The target is an anti-sigma factor antagonist from Chloroflexota.

Target sequence: MEMKTRLVDKVNIIDISGRLDANTVAPVAAWLEQMTTKPGCRVLVNLSETIFVDSTGLATLVQGMKRSQQHQGEIYLCGMRRSVYMTFELTRLDKAFTIFADEEHALKAFAK

Starting binder sequence: MSYAEKIKRAFRQFKEGEEEGNSREATQGIIDFIKVLQEMKKDGLSEEEMDEIFEKALEEMAEELSEEQREFFRDLYDIMKSR

Co-folded model of the target and the binder:
């Protein structure tokens, strides 16, 4: 697992490459905690290079979303491959998160 | 089976899946938990009734679930309740 963080148009972006699972989640969770406790946070999780997400990865994203809401912020997801998106569908988390096809659409949504 | 028992069964499946490194089993626990929440809404339970059932199930599983697991289900409940 690799992660890269960026700041684009006041949106804090994390790019997650590879597996987001119990063995790899810790640095992602730490970064999300840092970003989502900021009032009015704008966080984008770019999953375009993510090949697998397990229950621990889902939990980390859910906790990030809840924390952002508690601080009047937003977390969006983008770029999911079909196999990753199916995990969200099976858990119905595709209805809980705001999900975009790619980063461009997500950034436009934050600008509105 | 009561809603609380269905919720506890889902919690247990999630816990066991995580302990065994069985991501499919753990995900099924999440799916089943959400299904029970939707069933309660469909059956017309108020938010207060749902809160009581969820908190009861969580308290009864307190010794079996880790703090992190309890926090996850509480966060998930809060999100899914409002949806």
């Amino acid at each position: 697992m690799e992660m890269k963080t960026r700041l684009v148009d006041k949106v804090n972006i994390i790019d997650i490459s590879g597996r987001l699972d119990a063995n790899t989640v810790a640095p992602v969770a730490a970064w999300l905690e840092q970003m989502t406790t900021k009032p009015g946070c704008r966080v984008l999780v770019n999953l375009s290079e993510t090949i697998f997400v397990d229950s621990t990865g889902l939990a980390t994203l859910v906790q990030g979303m809840k924390r952002s809401q508690q601080h009047q912020g937003e977390i969006y997801l983008c770029g999911m491959r079909r196999s990753v998106y199916m995990t969200f569908e099976l858990t119905r988390l595709d209805k809980a998160f705001t999900i975009f096809a790619d980063e461009e659409h997500a950034l436009k949504a934050f600008a509105k | 089976m009561s809603y609380a028992e269905k919720i506890k069964r889902a919690f247990r499946q999630f816990k066991e899946g995580e302990e065994e490194g069985n991501s499919r089993e753990a995900t099924q626990g999440i799916i089943d938990f959400i299904k029970v929440l939707q069933e309660m809404k469909k059956d017309g339970l108020s938010e207060e009734e749902m809160d009581e059932i969820f908190e009861k199930a969580l308290e009864e599983m307190a010794e079996e679930l880790s703090e992190e697991q309890r926090e996850f289900f509480r966060d998930l409940y809060d999100i899914m309740k409002s949806r």

All structures and binding effects here are computed predictions, not experimental measurements.

Design 1 takes the starting binder as the template and adds p.Glu68Asp and p.Asp78Thr, both in helix 4. Glu68 grazes target Gln63, while Asp78 rests against target Lys66 and forms a salt bridge with it. Under these mutations, the interface is predicted to become weaker, so the template stays. No reliable pose emerges. Threonine cannot keep the charge pair, but the loss cannot be assigned to either mutation alone.

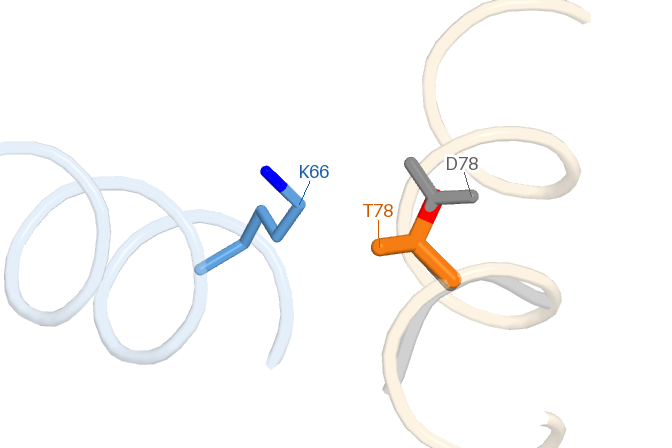
The site of p.Asp78Thr beside target Lys66, with the old side chain gray, the new one orange and the target blue. Each close-up shows one of several predicted models, with close polar atoms joined by dashes; some don't hold up in repeat predictions, and the text doesn't count them.

Design 2 combines p.Ile34Phe in helix 2 with p.Leu76Lys in helix 4. Ile34 lies against target Arg92, and Leu76 against target Val62. The variant's predicted grip loosens sharply, and it is dropped. Its placement on the target is uncertain. A charge facing nonpolar valine may be costly, as may the bulkier ring at position 34.

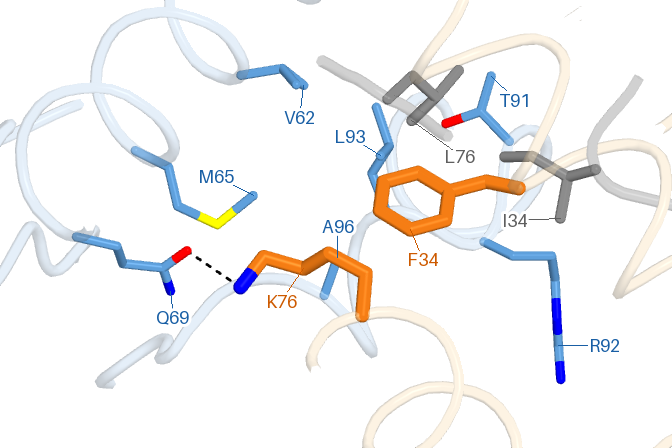
Mutations p.Ile34Phe and p.Leu76Lys, with target residues including Val62, Arg92 and Leu93.

Design 3 makes p.Asp75Ala in helix 4, where the aspartate contacts target Lys66. Following this mutation, the modelled complex is about equally stable, and the template is unchanged. Alanine still meets that lysine, suggesting that this contact does not need a negative charge.

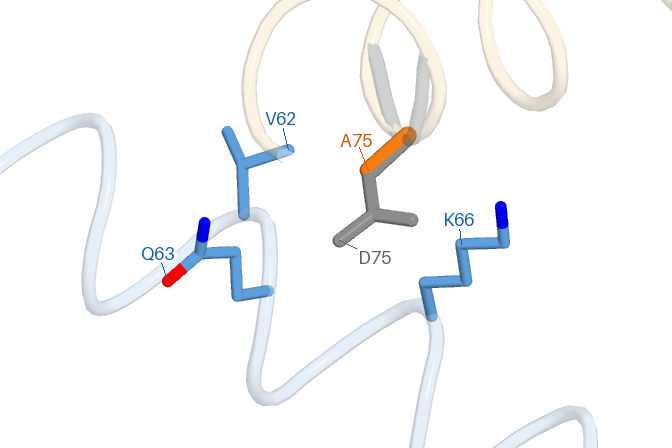
Mutation p.Asp75Ala near target Val62, Gln63 and Lys66.

Design 4 pairs p.Ser23Asn in helix 2 with p.Arg83Tyr in the terminal loop. Ser23 skims target Phe52 and Asp54; Arg83 touches target Ala96 and hydrogen-bonds to its backbone. Under this pair, the interface is expected to become neither stronger nor weaker, and the template stays. Asn23 settles against both target neighbours and hydrogen-bonds to the backbone of target Ser55, while binder Met80 gains contact with target Arg92. Tyr83 keeps the alanine contact without the hydrogen bond, so gains and losses may cancel.

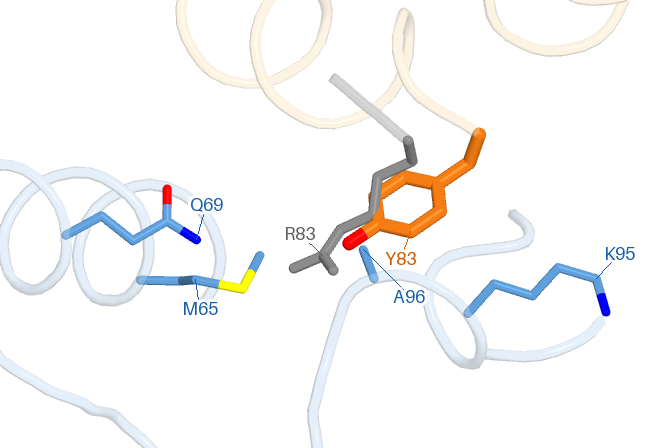
Mutation p.Arg83Tyr near target Met65, Gln69, Lys95 and Ala96.

Design 5 introduces p.Leu76Ile and p.Ile79Phe in helix 4. Leu76 contacts target Val62, and Ile79 sits against target Met65 and Lys66. The computed grip loosens greatly, and neither mutation is kept. There is no dependable pose to inspect. Both replacements remain hydrophobic, so altered branching or added bulk is a plausible cause.

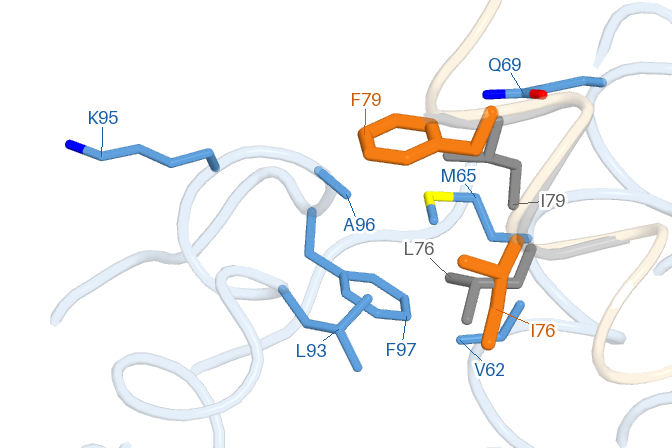
Mutations p.Leu76Ile and p.Ile79Phe laid onto the template's pose, with target residues including Val62, Met65 and Leu93.

Design 6 repeats p.Asp75Ala alongside p.Leu76Tyr, replacing residues that touch target Lys66 and Val62, respectively. Following these mutations, the complex is predicted to be more stable, and this becomes the template. Both contacts persist, and Tyr76 also reaches target Leu93 and hydrogen-bonds to the backbone of target Thr91. Binder Met80 picks up target Arg92. Since the alanine alone makes little difference, tyrosine probably supplies the gain, offering a ring for nonpolar neighbours and a hydroxyl for the backbone.

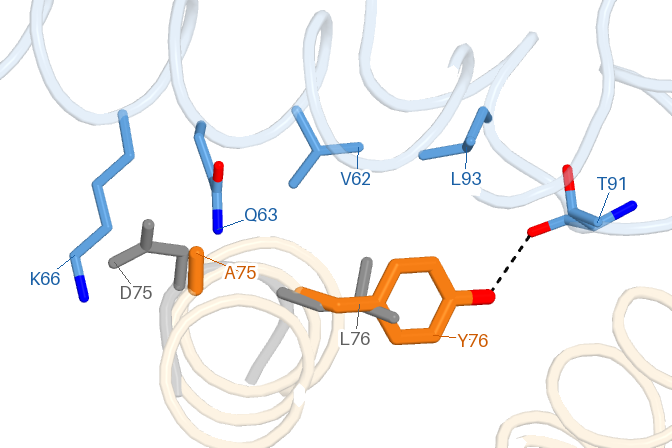
Mutations p.Asp75Ala and p.Leu76Tyr near target Val62, Gln63, Lys66, Thr91 and Leu93.

Design 7 carries p.Glu18Pro in helix 1 and p.Ala26Glu in helix 2. Glu18 hydrogen-bonds to target Thr56, and Ala26 brushes target Ser55. Under these changes, the modelled interface weakens, so both are discarded. Glu26 contacts and hydrogen-bonds to target Ser55, and binder Ser23 meets target Asp54, but Pro18 has no lasting partner and binder Ile34 loses target Arg92. Those losses, or proline's disturbance of the helix, may outweigh the additions.

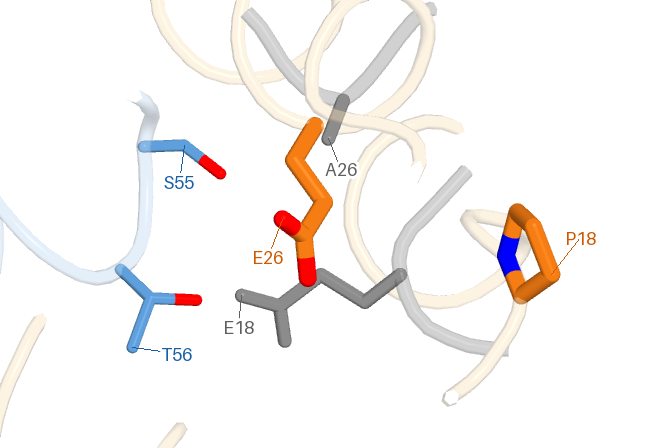
Mutations p.Glu18Pro and p.Ala26Glu near target Ser55 and Thr56.

Design 8 makes p.Phe72Ile in helix 4, where the ring covers target Ala59 and Val62. The variant's predicted grip loosens drastically, and the template stands. No trustworthy pose results. The smaller, branched isoleucine probably cannot cover this nonpolar patch as phenylalanine does.

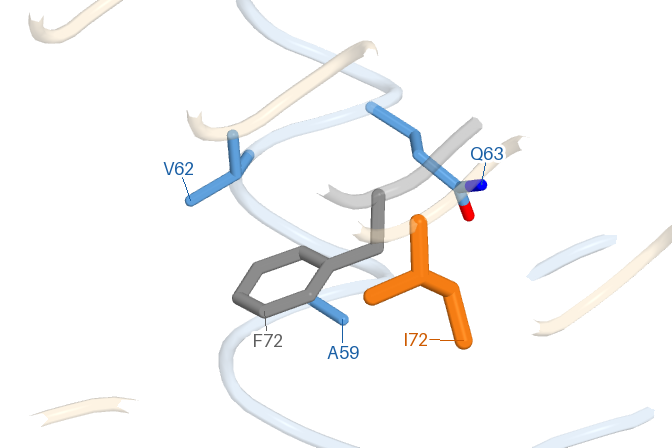
Mutation p.Phe72Ile near target Ala59, Val62 and Gln63.

Design 9 joins p.Ile34Ser with p.Ile79Leu. Ile34 touches target Arg92, and Ile79 touches target Met65 and Lys66. Following the pair, the computed complex is more stable, and both enter the template. Ser34 retains the arginine contact, Leu79 now lies against target Val62 and Met65, and binder Arg83 gains target Lys95. Leucine may fit the hydrophobic surface better, or serine may suit its polar neighbour; their contributions are not separated.

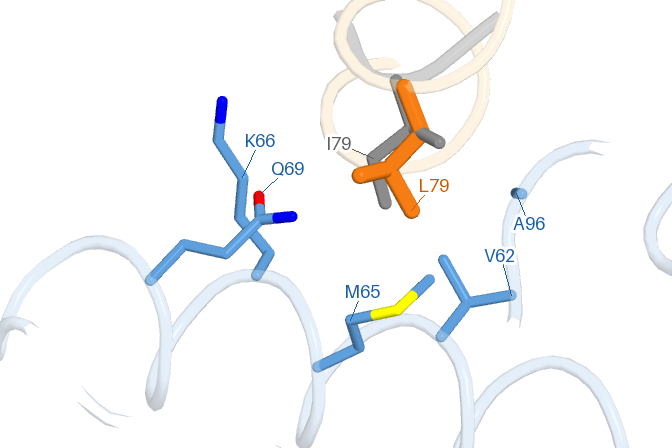
Mutation p.Ile79Leu with target residues including Val62, Met65 and Lys66.

Design 10 introduces p.Thr27Ile in helix 2. The threonine makes only glancing contact with target Asp54, Ser55, Thr87 and Thr91. Under this mutation, the interface is predicted to become much stronger, and the design becomes the template. Ile27 sits against target Ser55. Its larger, nonpolar side chain may fill loose space, though this contact hardly explains the size of the gain.

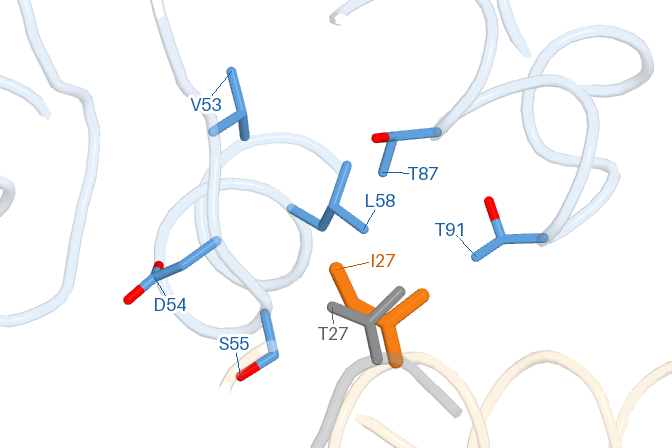
Mutation p.Thr27Ile with target residues including Asp54, Ser55, Leu58 and Thr91.

Design 11 combines p.Glu18Ser and p.Phe72Met. In this template, Glu18 only skims target Ser55 and Thr56, while Phe72 covers target Ala59 and Val62. The modelled grip loosens severely, and the pair is dropped. Ser18 grazes target Ser55, and Met72 keeps target Ala59 but loses Val62. Binder Ile27 and Ala75 gain target Leu58 and Gln63, respectively. Removal of the ring is the likely cause, as in design 8, although Ser18 may contribute.

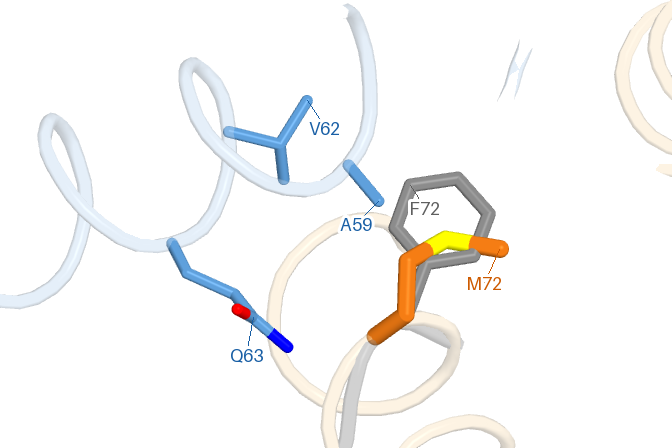
Mutation p.Phe72Met near target Ala59, Val62 and Gln63.

Design 12 brings p.Ala4Leu in helix 1 together with p.Ser82Asp and p.Arg83Lys in the terminal loop. Ala4 and Ser82 have no persistent target contact; Arg83 touches target Lys95 and Ala96 and makes backbone hydrogen bonds with target Arg92 and Lys95. Following these mutations, the predicted complex is more stable, and all three join the template. Leu4 and Asp82 remain unengaged, and Lys83 keeps only the packing against target Lys95. The contacts do not explain the improvement.

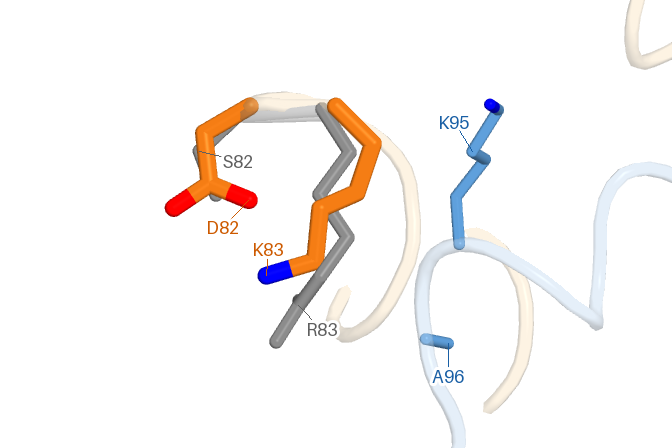
Mutations p.Ser82Asp and p.Arg83Lys near target Lys95 and Ala96.

Design 13 makes p.Arg74Glu and p.Tyr76Val in helix 4. Arg74 has no regular target partner, whereas Tyr76 contacts target Leu93 and hydrogen-bonds to the backbone of target Thr91. Under this pair, the computed interface becomes far weaker, and the template stays. Glu74 and Val76 merely brush target Lys66 and Val62, respectively. Binder Ser34 gains a hydrogen bond to the target's Thr91 backbone, while binder Lys83 loses target Lys95. Valine's short reach probably matters most, though the charge reversal is not tested alone.

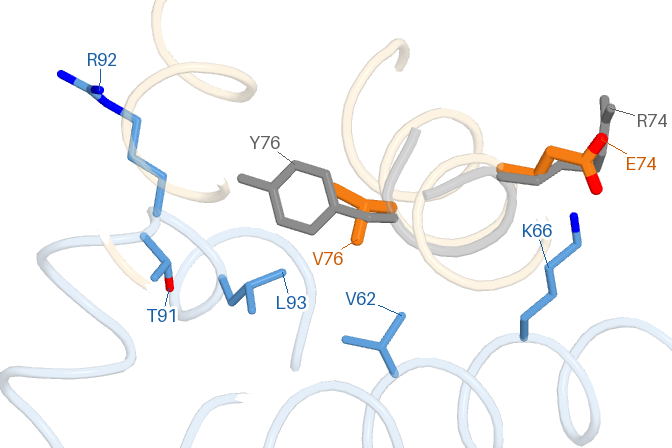
Mutations p.Arg74Glu and p.Tyr76Val with target residues including Val62, Lys66, Thr91 and Leu93.

Design 14 introduces p.Ile31Val in helix 2, where isoleucine rests on target Leu90 and Thr91. The expected grip neither tightens nor loosens appreciably, and Ile31 is retained. Valine holds both contacts, suggesting that the extra carbon is dispensable.

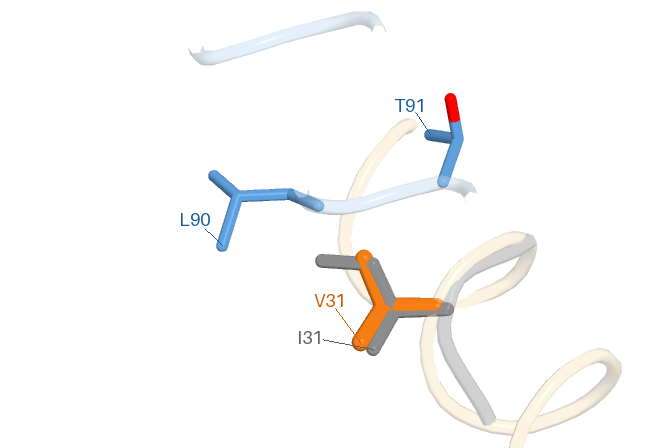
Mutation p.Ile31Val near target Leu90 and Thr91.

Design 15 makes p.Glu68Asn, replacing a residue that grazes target Gln63. Following this mutation, the modelled complex is about as stable as before, and the template is unchanged. Asparagine makes the same faint contact, so the charge here seems unimportant.

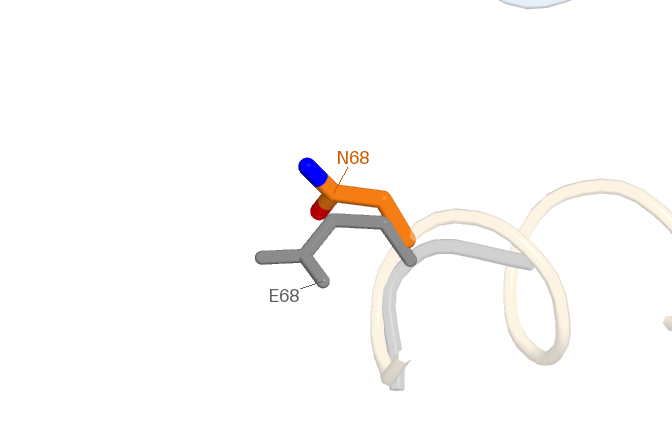
Mutation p.Glu68Asn, with no target residue close enough to draw.

Design 16 pairs p.Glu71Asp with p.Asp78Glu in helix 4. Glu71 skims target Gln63, and Asp78 holds its salt bridge to target Lys66. Under these mutations, the predicted interface keeps roughly its strength, and neither is adopted. Asp71 still skims the glutamine, while Glu78 only brushes the lysine. The salt bridge therefore appears nonessential, and its loss alone may not explain design 1.

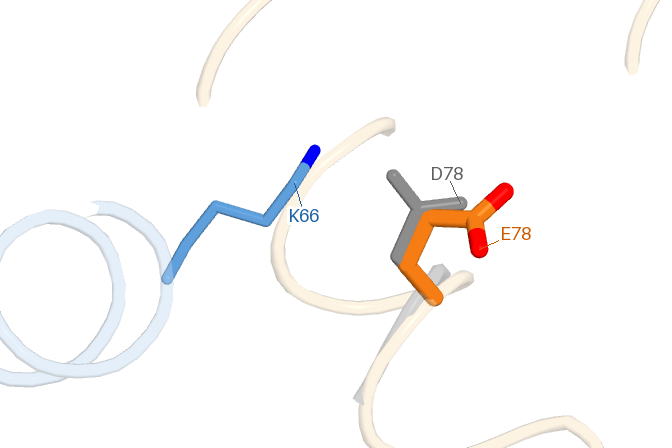
Mutation p.Asp78Glu beside target Lys66.

The best overall is design 12, which has a confidently modelled interface and is predicted to bind far better than the start. It carries p.Ala4Leu, p.Thr27Ile, p.Ile34Ser, p.Asp75Ala, p.Leu76Tyr, p.Ile79Leu, p.Ser82Asp and p.Arg83Lys.

Final binder sequence: MSYLEKIKRAFRQFKEGEEEGNSREAIQGIIDFSKVLQEMKKDGLSEEEMDEIFEKALEEMAEELSEEQREFFRAYYDLMKDK

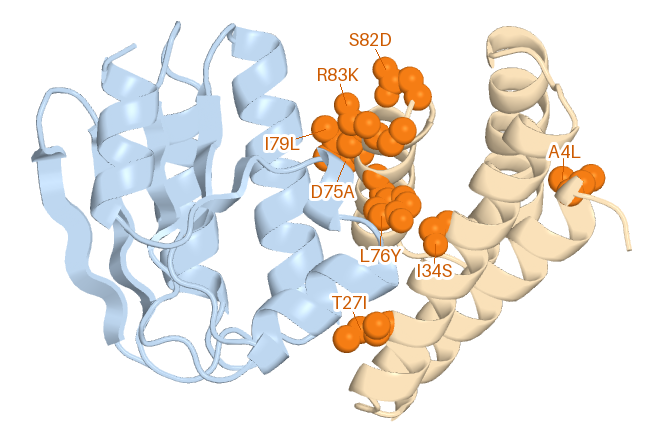
The whole final complex, with the target pale blue, the binder pale orange and side chains that differ from the start as orange spheres.

The predictions favor a largely hydrophobic face built from binder helices 2 and 4. The clearest preferences are phenylalanine at 72 over target Ala59 and Val62, tyrosine at 76 reaching target Leu93 and the Thr91 backbone, and isoleucine at 27 against target Ser55. Leucine at 79, on target Val62 and Met65, and serine at 34, beside target Arg92, are favored as a pair; binder Leu4, Asp82 and Lys83 are likewise supported only as a group. Position 31 accepts isoleucine or valine against target Leu90 and Thr91, and positions 68 and 75 need no acid.

The predictions argue against replacing the aromatic residues at 72 and 76, even with other hydrophobic side chains. They also disfavor designs carrying Pro18, Phe34, Lys76, Thr78 or Phe79 in the binder, although each of these appears only alongside another mutation.